Scientist: The target is an antibiotic biosynthesis monooxygenase from Cytophagales, possibly just one domain of it: MSIQVFTVASLEAKEGKLEELKQILVGLAEKTRQEKGNIEYLIIEDPSKPHSLFSIEKWENEEAESKHWKTPHLKDTLAKAEGLLAGEPTMHINKGNLLF

The starting antibody Fv, numbered sequentially along each chain, is: VH: QVQLVQSGAEVKKPGASVKVSCKASGYQFILPGISWVRQAPGQGIEWMGWIIINFGDTNYAQKVQGRVTMTTDRSTSTAYMDLRSLRSDDTAVYYCARDTGFSFSRGLFDNPMDVWGQGTTVTVSS VL: DVVMTQSPLSLPVTLGQPASISCRSSQSLLDSDGINWLNWFQQRPGQSPRRLIYKASNRSSGVPDRFSGSGSGTDFTLKISRVEAEDVGFYYCMQNSQTPLTFGGGTKVEIK

Modelled complex:
């Protein structure tokens, strides 16, 4: 069985920039879902964290997730987000076999 | 918290190569970078370059351009600095240091070298 | 390349007294947003460098408030308000306004 990759990223918008950040991240998700080896790419908001957005991602393997970092659409998205973010985004990556 | 742990000391002859590793733990930033610097015995600090870990993009100081390669292995959270065609004046302590806050508009990290590895002594002698 | 010049090269100090280190850059480090891209590092004997100050005046996390940075453009100062025994070592300024990143030559602080 191949090792799958599960990623959660967190981005916090500057005041007044949340909607613009949402549009940029939704656009990223649309392009990312077309990548070979992307199984899931969700953009969510948590009502308890009203200025934050999160990606919840599932990748077939490490190679697919690594190639994602080389794509123009990810680099372009991060460049566009630079002026919209209140701080540096974070992510947490887990690698393993899906149990359910 | 964030730690950078480097590989052990190396003794090399002129003309050889050395590859120093820098294993990172405890950080969760999307666009971290690793700078490599060196400090010759009794001397100051010289920046050699950086790598943006997730992109693999590098920026090398002109003095070492052509002799240095910086790489990462994302699966082990390890950065590498490979210095080739060693000379006696490459004898130094080599440090890795974490960069954060990459600015696309400036092409630079806003928050440089906030965490340092323990250093790796490289001695080049015949 | 931006040349960074520190003075003094050696600074003998008395415990409990203030100390001041100067750093001068060959080009302005001040950007259009009013940010000075200047950093200060401390290297205690036998240890790795540790960042004290970034953006000219901001203390890094865990750095005692006896350390302060000031200055703008081409002239910068690191001050220690009351020197302690643990402050012995070398101090370096470094600019990150452009690549290559460049350090000053260092200032040795020692207790007399």
């Amino acid at each position: 069985m191949s090792i799958q990759v599960f990623t959660v990223a967190s981005l916090e918008a500057k005041e007044g920039k949340l909607e613009e950040l949402k549009q940029i991240l939704v656009g990223l998700a649309e392009k990312t879902r077309q990548e070979k080896g992307n199984i899931e790419y969700l953009i969510i908001e948590d009502p308890s964290k009203p200025h934050s957005l999160f990606s919840i991602e599932k990748w077939e393997n490490e190679e697919a997730e690594s190639k994602h970092w080389k794509t123009p659409h990810l680099k372009d998205t991060l460049a566009k987000a630079e002026g919209l973010l209140a701080g540096e985004p974070t992510m947490h990556i887990n690698k393993g076999n899906l149990l359910f | 918290q964030v730690q950078l742990v480097q590989s052990g000391a190396e003794v090399k002859k002129p003309g050889a190569s050395v590859k120093v590793s820098c294993k990172a733990s405890g950080y969760q930033f999307i666009l971290p970078g690793i700078s490599w610097v060196r400090q010759a015995p009794g001397q100051g600090i010289e920046w050699m370059g950086w790598i943006i870990i997730n992109f693999g993009d590098t920026n090398y100081a002109q003095k070492v351009q052509g002799r240095v390669t910086m790489t990462t292995d994302r699966s082990t959270s390890t950065a590498y600095m490979d210095l080739r065609s060693l000379r006696s004046d490459d004898t130094a302590v080599y440090y890795c240091a974490r960069d954060t806050g990459f600015s696309f508009s400036r092409g630079l990290f806003d928050n440089p070298m906030d965490v340092w590895g323990q250093g790796t002594t490289v001695t080049v002698s015949s | 390349d931006v040349v960074m010049t520190q003075s003094p090269l050696s600074l003998p100090v008395t415990l409990g007294q203030p100390a001041s280190i100067s750093c001068r850059s060959s080009q302005s480090l001040l950007d259009s947003d009013g940010i000075n891209w200047l950093n200060w590092f401390q290297q205690r004997p036998g240890q790795s460098p540790r960042r004290l100050i970034y953006k000219a005046s901001n203390r890094s996390s865990g750095v005692p408030d006896r350390f302060s940075g000031s200055g703008s453009g081409t002239d910068f100062t690191l001050k220690i308000s009351r020197v302690e025994a643990e402050d012995v070592g070398f101090y370096y300024c470094m600019q990150n306004s452009q690549t290559p990143l460049t350090f000053g030559g260092g200032t040795k602080v020692e207790i007399k």

Where does it sit?

Colleague: Every structure and outcome here is computed, and none is measured. The site spans helices and a strand edge. Heavy-chain Q28 and I30, in CDR-H1, form backbone hydrogen bonds with target M91 and P89. In CDR-H2, F55 lies against target W69, K75 and L78, while D57 forms a salt bridge with target K75. CDR-H3 reaches target L78, A79, E82 and E88, and framework R74 pairs with target E65.

Scientist: What happens with heavy-chain F29->H, L31->W, G56->W and D57->I?

Colleague: Predicted affinity is much lower, and the mutant has no reliable placement. Originally, heavy-chain F29 rests against target E88 and T90, L31 meets target L78, and G56 grazes target K70. The tryptophans may crowd the interface, and isoleucine cannot replace D57's salt bridge, but these effects can't be separated.

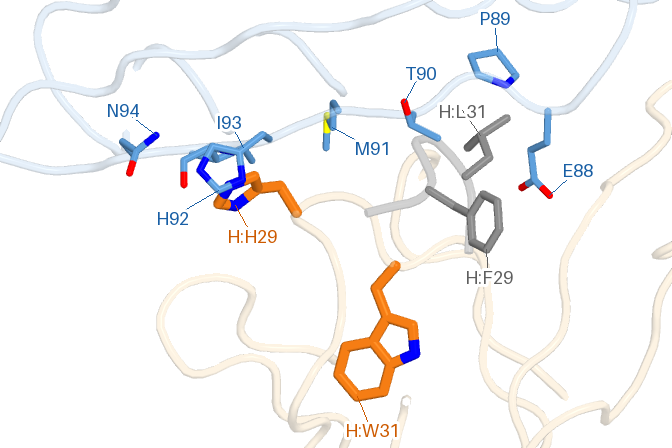
Heavy-chain L31->W and F29->H are overlaid on the earlier pose near target E88 through N94, with old side chains gray, new ones orange and target residues blue. Each close-up shows one of several predicted models, with close polar atoms joined by dashes; the description keeps to bonds found in a majority of the models.

Scientist: And heavy-chain Q28->L, F29->P, L31->H and S105->Y?

Colleague: Predicted affinity is lower than for the start. Heavy-chain L28 loses the backbone bond to target M91, and P29 keeps target E88 but loses T90, so proline may disturb the loop along the strand. Heavy-chain H31 still meets target L78. Y105 keeps its backbone bond to target E82 but gives up serine's side-chain bond.

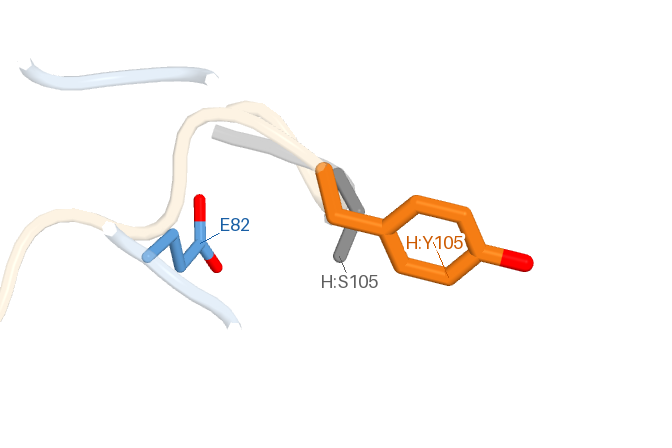
Heavy-chain S105->Y is shown with target E82.

Scientist: What about heavy-chain Q28->N, L31->M and T100->I, with light-chain S97->L?

Colleague: This mutant has higher predicted affinity and becomes the best design so far. Heavy-chain N28 keeps the backbone bond to target M91, nestles against T90 and H92, and hydrogen-bonds to H92. The shorter amide plausibly suits this edge, though no substitution is tested alone. Heavy-chain M31 still meets target L78, while heavy-chain I100 and light-chain L97 make no lasting contact.

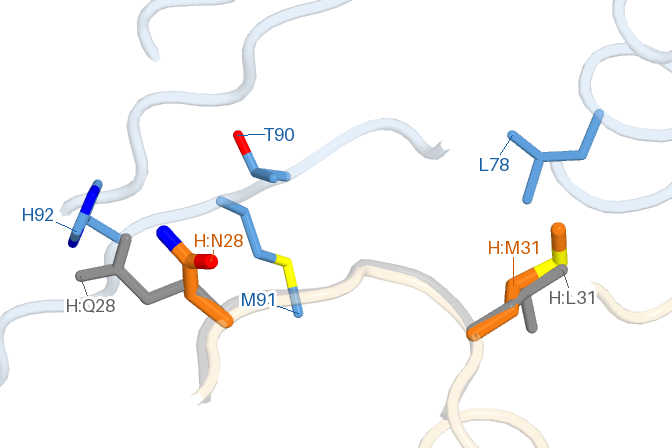
Heavy-chain Q28->N and L31->M appear with target L78, T90, M91 and H92.

Scientist: On that design, what do heavy-chain F29->L and N54->Y do?

Colleague: They leave predicted affinity much lower. Heavy-chain Y54 adds target M91 to the W69 contact that asparagine makes, but L29 only brushes target E88, P89 and T90, where phenylalanine sits firmly against E88 and T90. That looser fit may matter, though it hardly explains so large a drop.

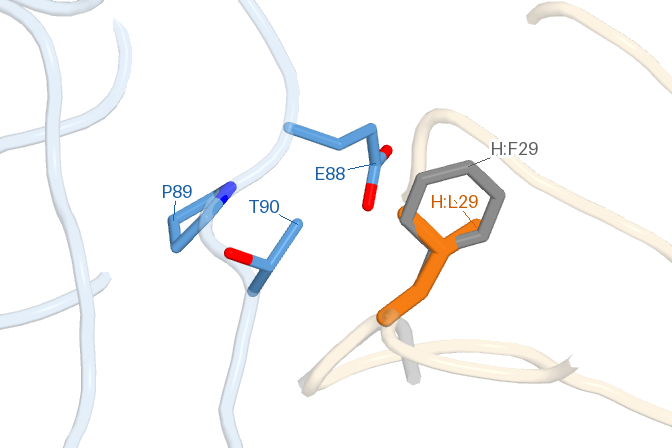
Heavy-chain F29->L is drawn beside target E88, P89 and T90.

Scientist: How about heavy-chain G101->N and F104->T in CDR-H3?

Colleague: Predicted affinity is far lower, with no dependable pose. In the best design so far, heavy-chain G101 bonds through its backbone to target E88, and F104 covers target L78 and A79. Threonine is probably too small for that hydrophobic patch, and replacing glycine may restrict the loop.

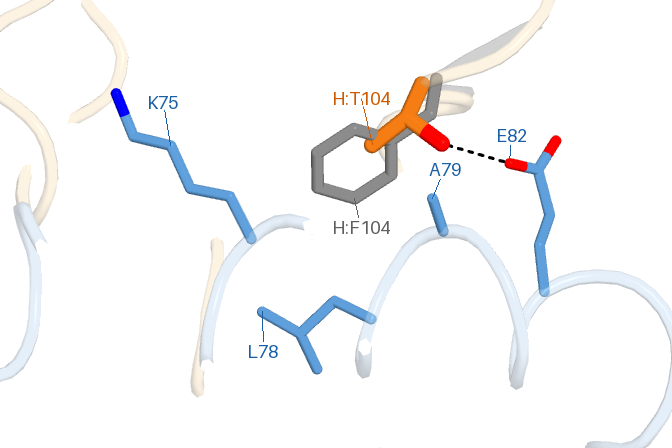
Heavy-chain F104->T is shown with target K75, L78, A79 and E82.

Scientist: Take heavy-chain N28->Y, F55->Y, G101->N and S105->F.

Colleague: Again predicted affinity is much lower and the placement uncertain. These substitutions remove the heavy-chain side chains that hydrogen-bond to target H92 and E82, and add a hydroxyl to the ring lying on target W69 and L78. G101->N recurs, which makes it a suspect without isolating it.

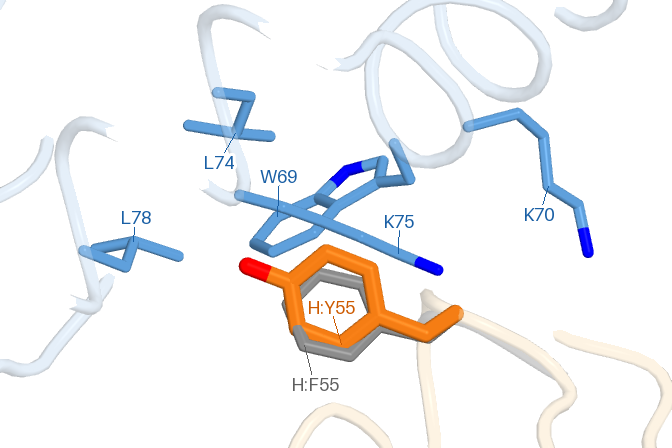
Heavy-chain F55->Y is overlaid on the earlier pose among target W69, K70, L74, K75 and L78.

Scientist: And heavy-chain N54->D, G56->I, D57->N and G101->V?

Colleague: The result is much lower predicted affinity, without a trustworthy pose. Heavy-chain D57 loses the charge that pairs with target K75, and position 54 gains a charge beside target W69. Branched side chains also replace glycines near target K70 and E88, which could strain the loops.

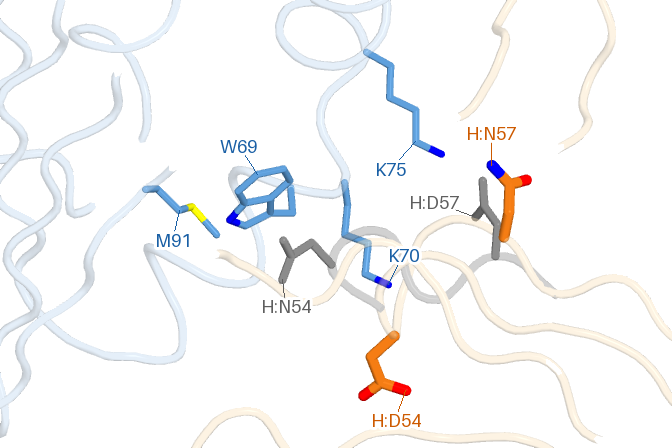
Heavy-chain N54->D and D57->N are overlaid on the earlier pose near target W69, K70, K75 and M91.

Scientist: What comes of heavy-chain F29->L with F55->L?

Colleague: Predicted affinity is higher, making this the best design so far. Heavy-chain L29 rests on target E88 without T90. L55 keeps target W69, K75 and the backbone bond to K70, but both it and heavy-chain M31 slip away from target L78. These losses don't explain the gain. Still, neither position seems to need a ring, and F29->L can fare differently with different partners.

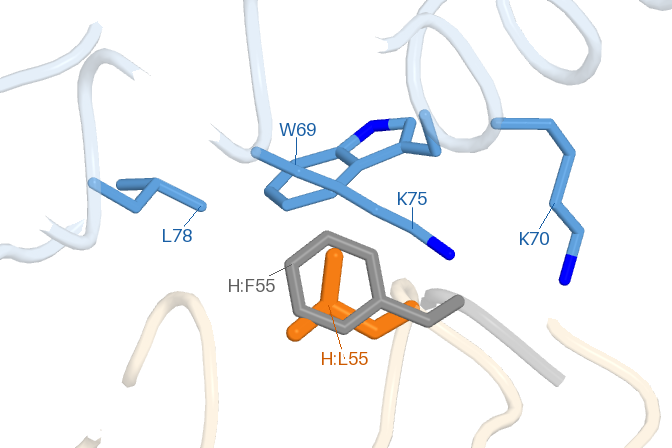
Heavy-chain F55->L appears with target W69, K70, K75 and L78.

Scientist: From there, what about heavy-chain N28->W and L55->Y?

Colleague: That pair gives much lower predicted affinity. Heavy-chain W28 keeps the backbone bond to target M91 and touches H92, but loses the hydrogen bond to H92 and the contact with T90. Heavy-chain Y55 loses target W69, and the salt bridge from heavy-chain D57 to target K75 disappears. The larger rings may displace useful polar contacts.

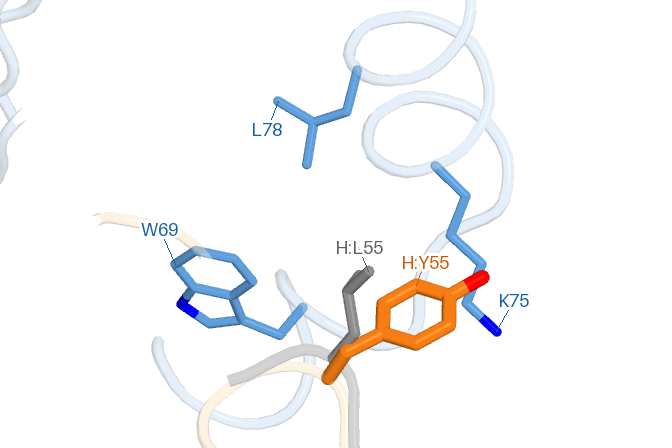
Heavy-chain L55->Y is drawn with target W69, K75 and L78.

Scientist: How do heavy-chain M31->L, P32->G and N54->Y fare?

Colleague: Predicted affinity is higher, and all three carry forward. Heavy-chain Y54 spans target W69 and M91, a hydrophobic surface suited to its ring. L31 settles against target P89, whereas methionine only skims L78. Heavy-chain I30 gains target L78, while G101 loses its bond to target E88. Heavy-chain G32 makes no stable contact but may let the loop adjust. That could be why L29 and Y54 now coexist well, although positions 31 and 55 also differ from their earlier pairing.

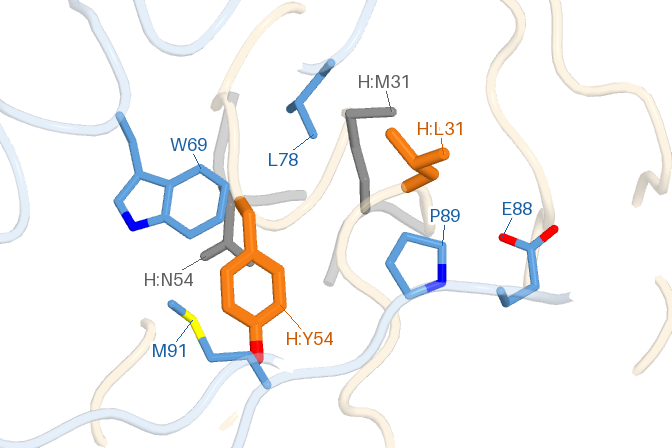
Heavy-chain N54->Y and M31->L are shown with target W69, L78, E88, P89 and M91.

Scientist: What about heavy-chain I30->L, Y54->R, L55->I and G101->R?

Colleague: Predicted affinity is lower than for the best design so far. Heavy-chain L30 preserves isoleucine's contacts, and R54 and R101 add salt bridges to target E65 and E88. However, heavy-chain I55 trades target K75 and L78 for W69, and N28 loses its bond to target H92. The new charge pairs may not repay those losses and the cost of shedding water.

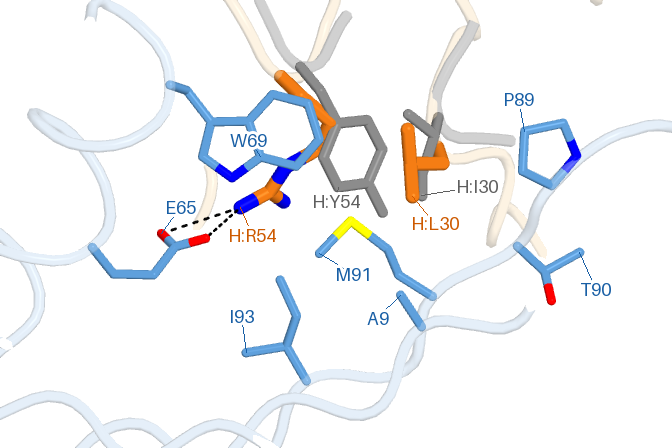
Heavy-chain I30->L and Y54->R appear with target residues including E65, W69, P89, T90 and M91.

Scientist: And heavy-chain N28->F, G56->V, I100->R and F104->Y?

Colleague: Here predicted affinity is far lower. Heavy-chain F28 loses its hold on target T90, M91 and H92, a plausible cause. Heavy-chain V56 makes no lasting contact, and Y104 keeps phenylalanine's contacts with target L78, A79 and E82. Heavy-chain R100 adds a salt bridge to target E88, which I100 by now touches, but that doesn't rescue the mutant.

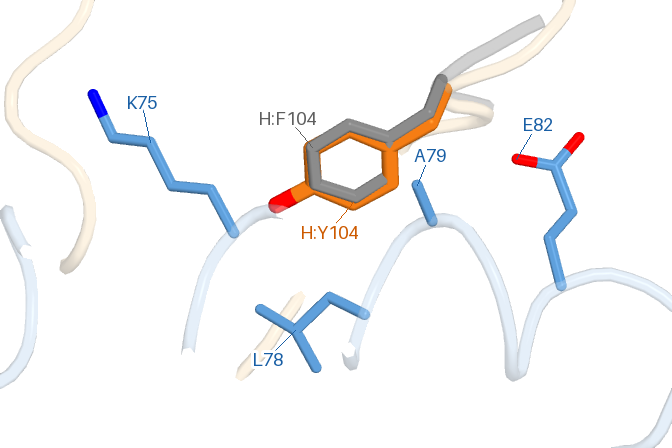
Heavy-chain F104->Y is drawn beside target K75, L78, A79 and E82.

Scientist: Consider heavy-chain N28->T, Y54->N, L55->I and D110->Y.

Colleague: This mutant's predicted affinity is lower. Heavy-chain T28 keeps the backbone bond to target M91 but loses the bond to H92. Heavy-chain N54 gives up target M91, and I55 leaves target K75 and L78. Heavy-chain Y110 gains a hydrogen bond to target E82, apparently too little to offset the thinner packing.

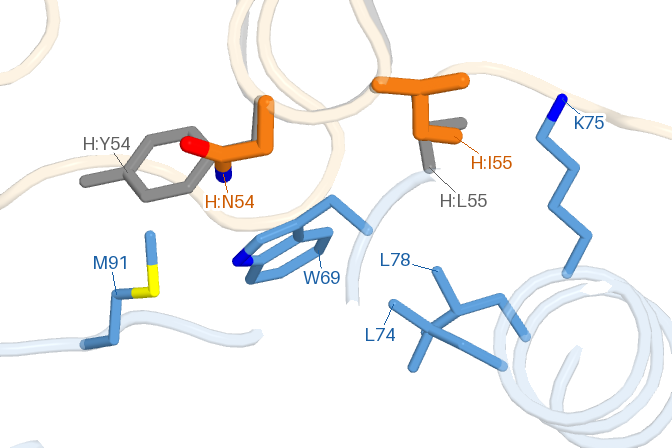
Heavy-chain L55->I and Y54->N are shown with target W69, L74, K75, L78 and M91.

Scientist: What do heavy-chain L55->M, D99->T and L108->N do, with light-chain T99->N?

Colleague: They give higher predicted affinity and a new best design so far. Heavy-chain M55 stays against target K75 and L78, though the backbone bond to K70 goes, and heavy-chain N28 gains a further bond to target M91's backbone. Flexible methionine may fit the helix well. The other substituted residues make no persistent contact, so indirect effects could also contribute.

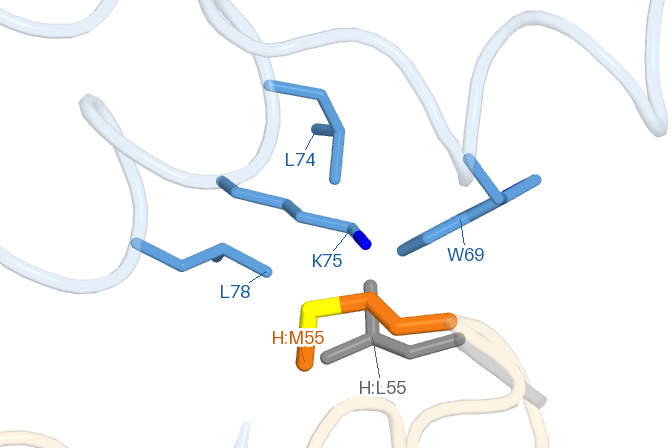
Heavy-chain L55->M appears with target W69, L74, K75 and L78.

Scientist: And heavy-chain L31->G with Y54->L?

Colleague: Predicted affinity is much lower. Heavy-chain G31 gains a backbone bond to target E88 but has no side chain to cover P89. Heavy-chain L54 still reaches target W69 and M91, while N28 loses target T90 and its added bond to M91. A glycine beside heavy-chain G32 may leave the loop too loose.

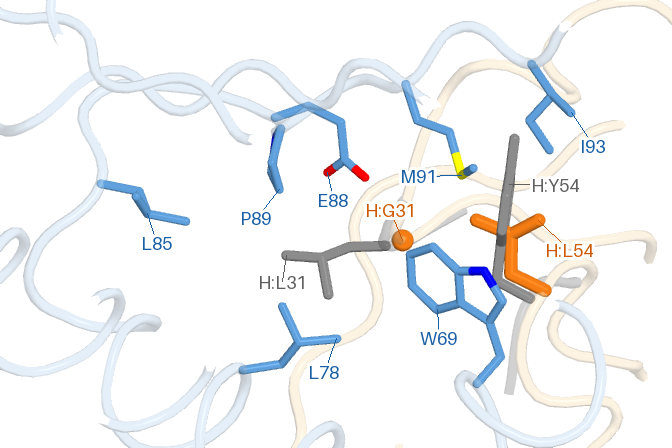
Heavy-chain Y54->L and L31->G are drawn with target residues including W69, L78, E88, P89 and M91.

Scientist: Which design is best overall?

Colleague: The mutant that introduces heavy-chain M55, with a confidently modelled interface and much higher predicted affinity than the start. It carries heavy-chain Q28->N, F29->L, P32->G, N54->Y, F55->M, D99->T, T100->I and L108->N, plus light-chain S97->L and T99->N: VH: QVQLVQSGAEVKKPGASVKVSCKASGYNLILGGISWVRQAPGQGIEWMGWIIIYMGDTNYAQKVQGRVTMTTDRSTSTAYMDLRSLRSDDTAVYYCARTIGFSFSRGNFDNPMDVWGQGTTVTVSS VL: DVVMTQSPLSLPVTLGQPASISCRSSQSLLDSDGINWLNWFQQRPGQSPRRLIYKASNRSSGVPDRFSGSGSGTDFTLKISRVEAEDVGFYYCMQNLQNPLTFGGGTKVEIK

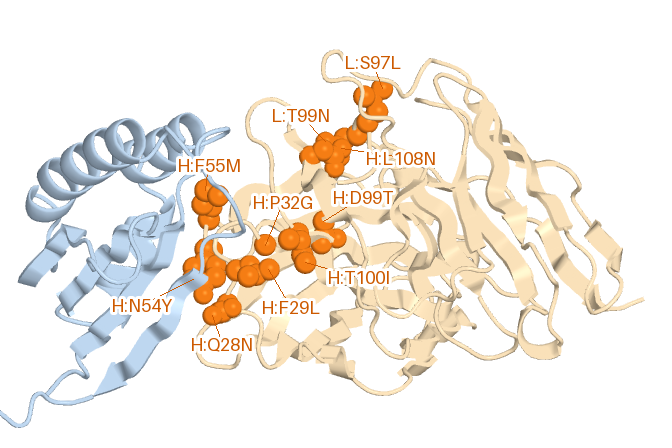
The whole final complex shows the target in pale blue and the binder in pale orange, with side chains that differ from the start as orange spheres.

Scientist: So what does this target want from a binder?

Colleague: The predictions favor a heavy-chain loop paired with the backbone of target P89 and M91. Asparagine at heavy-chain 28 bonds to target H92, and aliphatic side chains at 29 to 31 cover the strand edge, with I30 also reaching target W69 and L78. They favor tyrosine at heavy-chain 54 across target W69 and M91, given a compatible CDR-H1, and methionine or leucine at 55 against target K75 and L78.

The favored designs also keep heavy-chain F104 over target L78 and A79, serines at 103 and 105 for target E82, and D57 and R74 opposite target K75 and E65. The predictions disfavor mutants with aromatics at heavy-chain 28, tyrosine or isoleucine at 55, or replacements for glycines 56 and 101, and extra salt bridges don't guarantee a gain. Since substitutions always come in groups, these preferences remain inferences.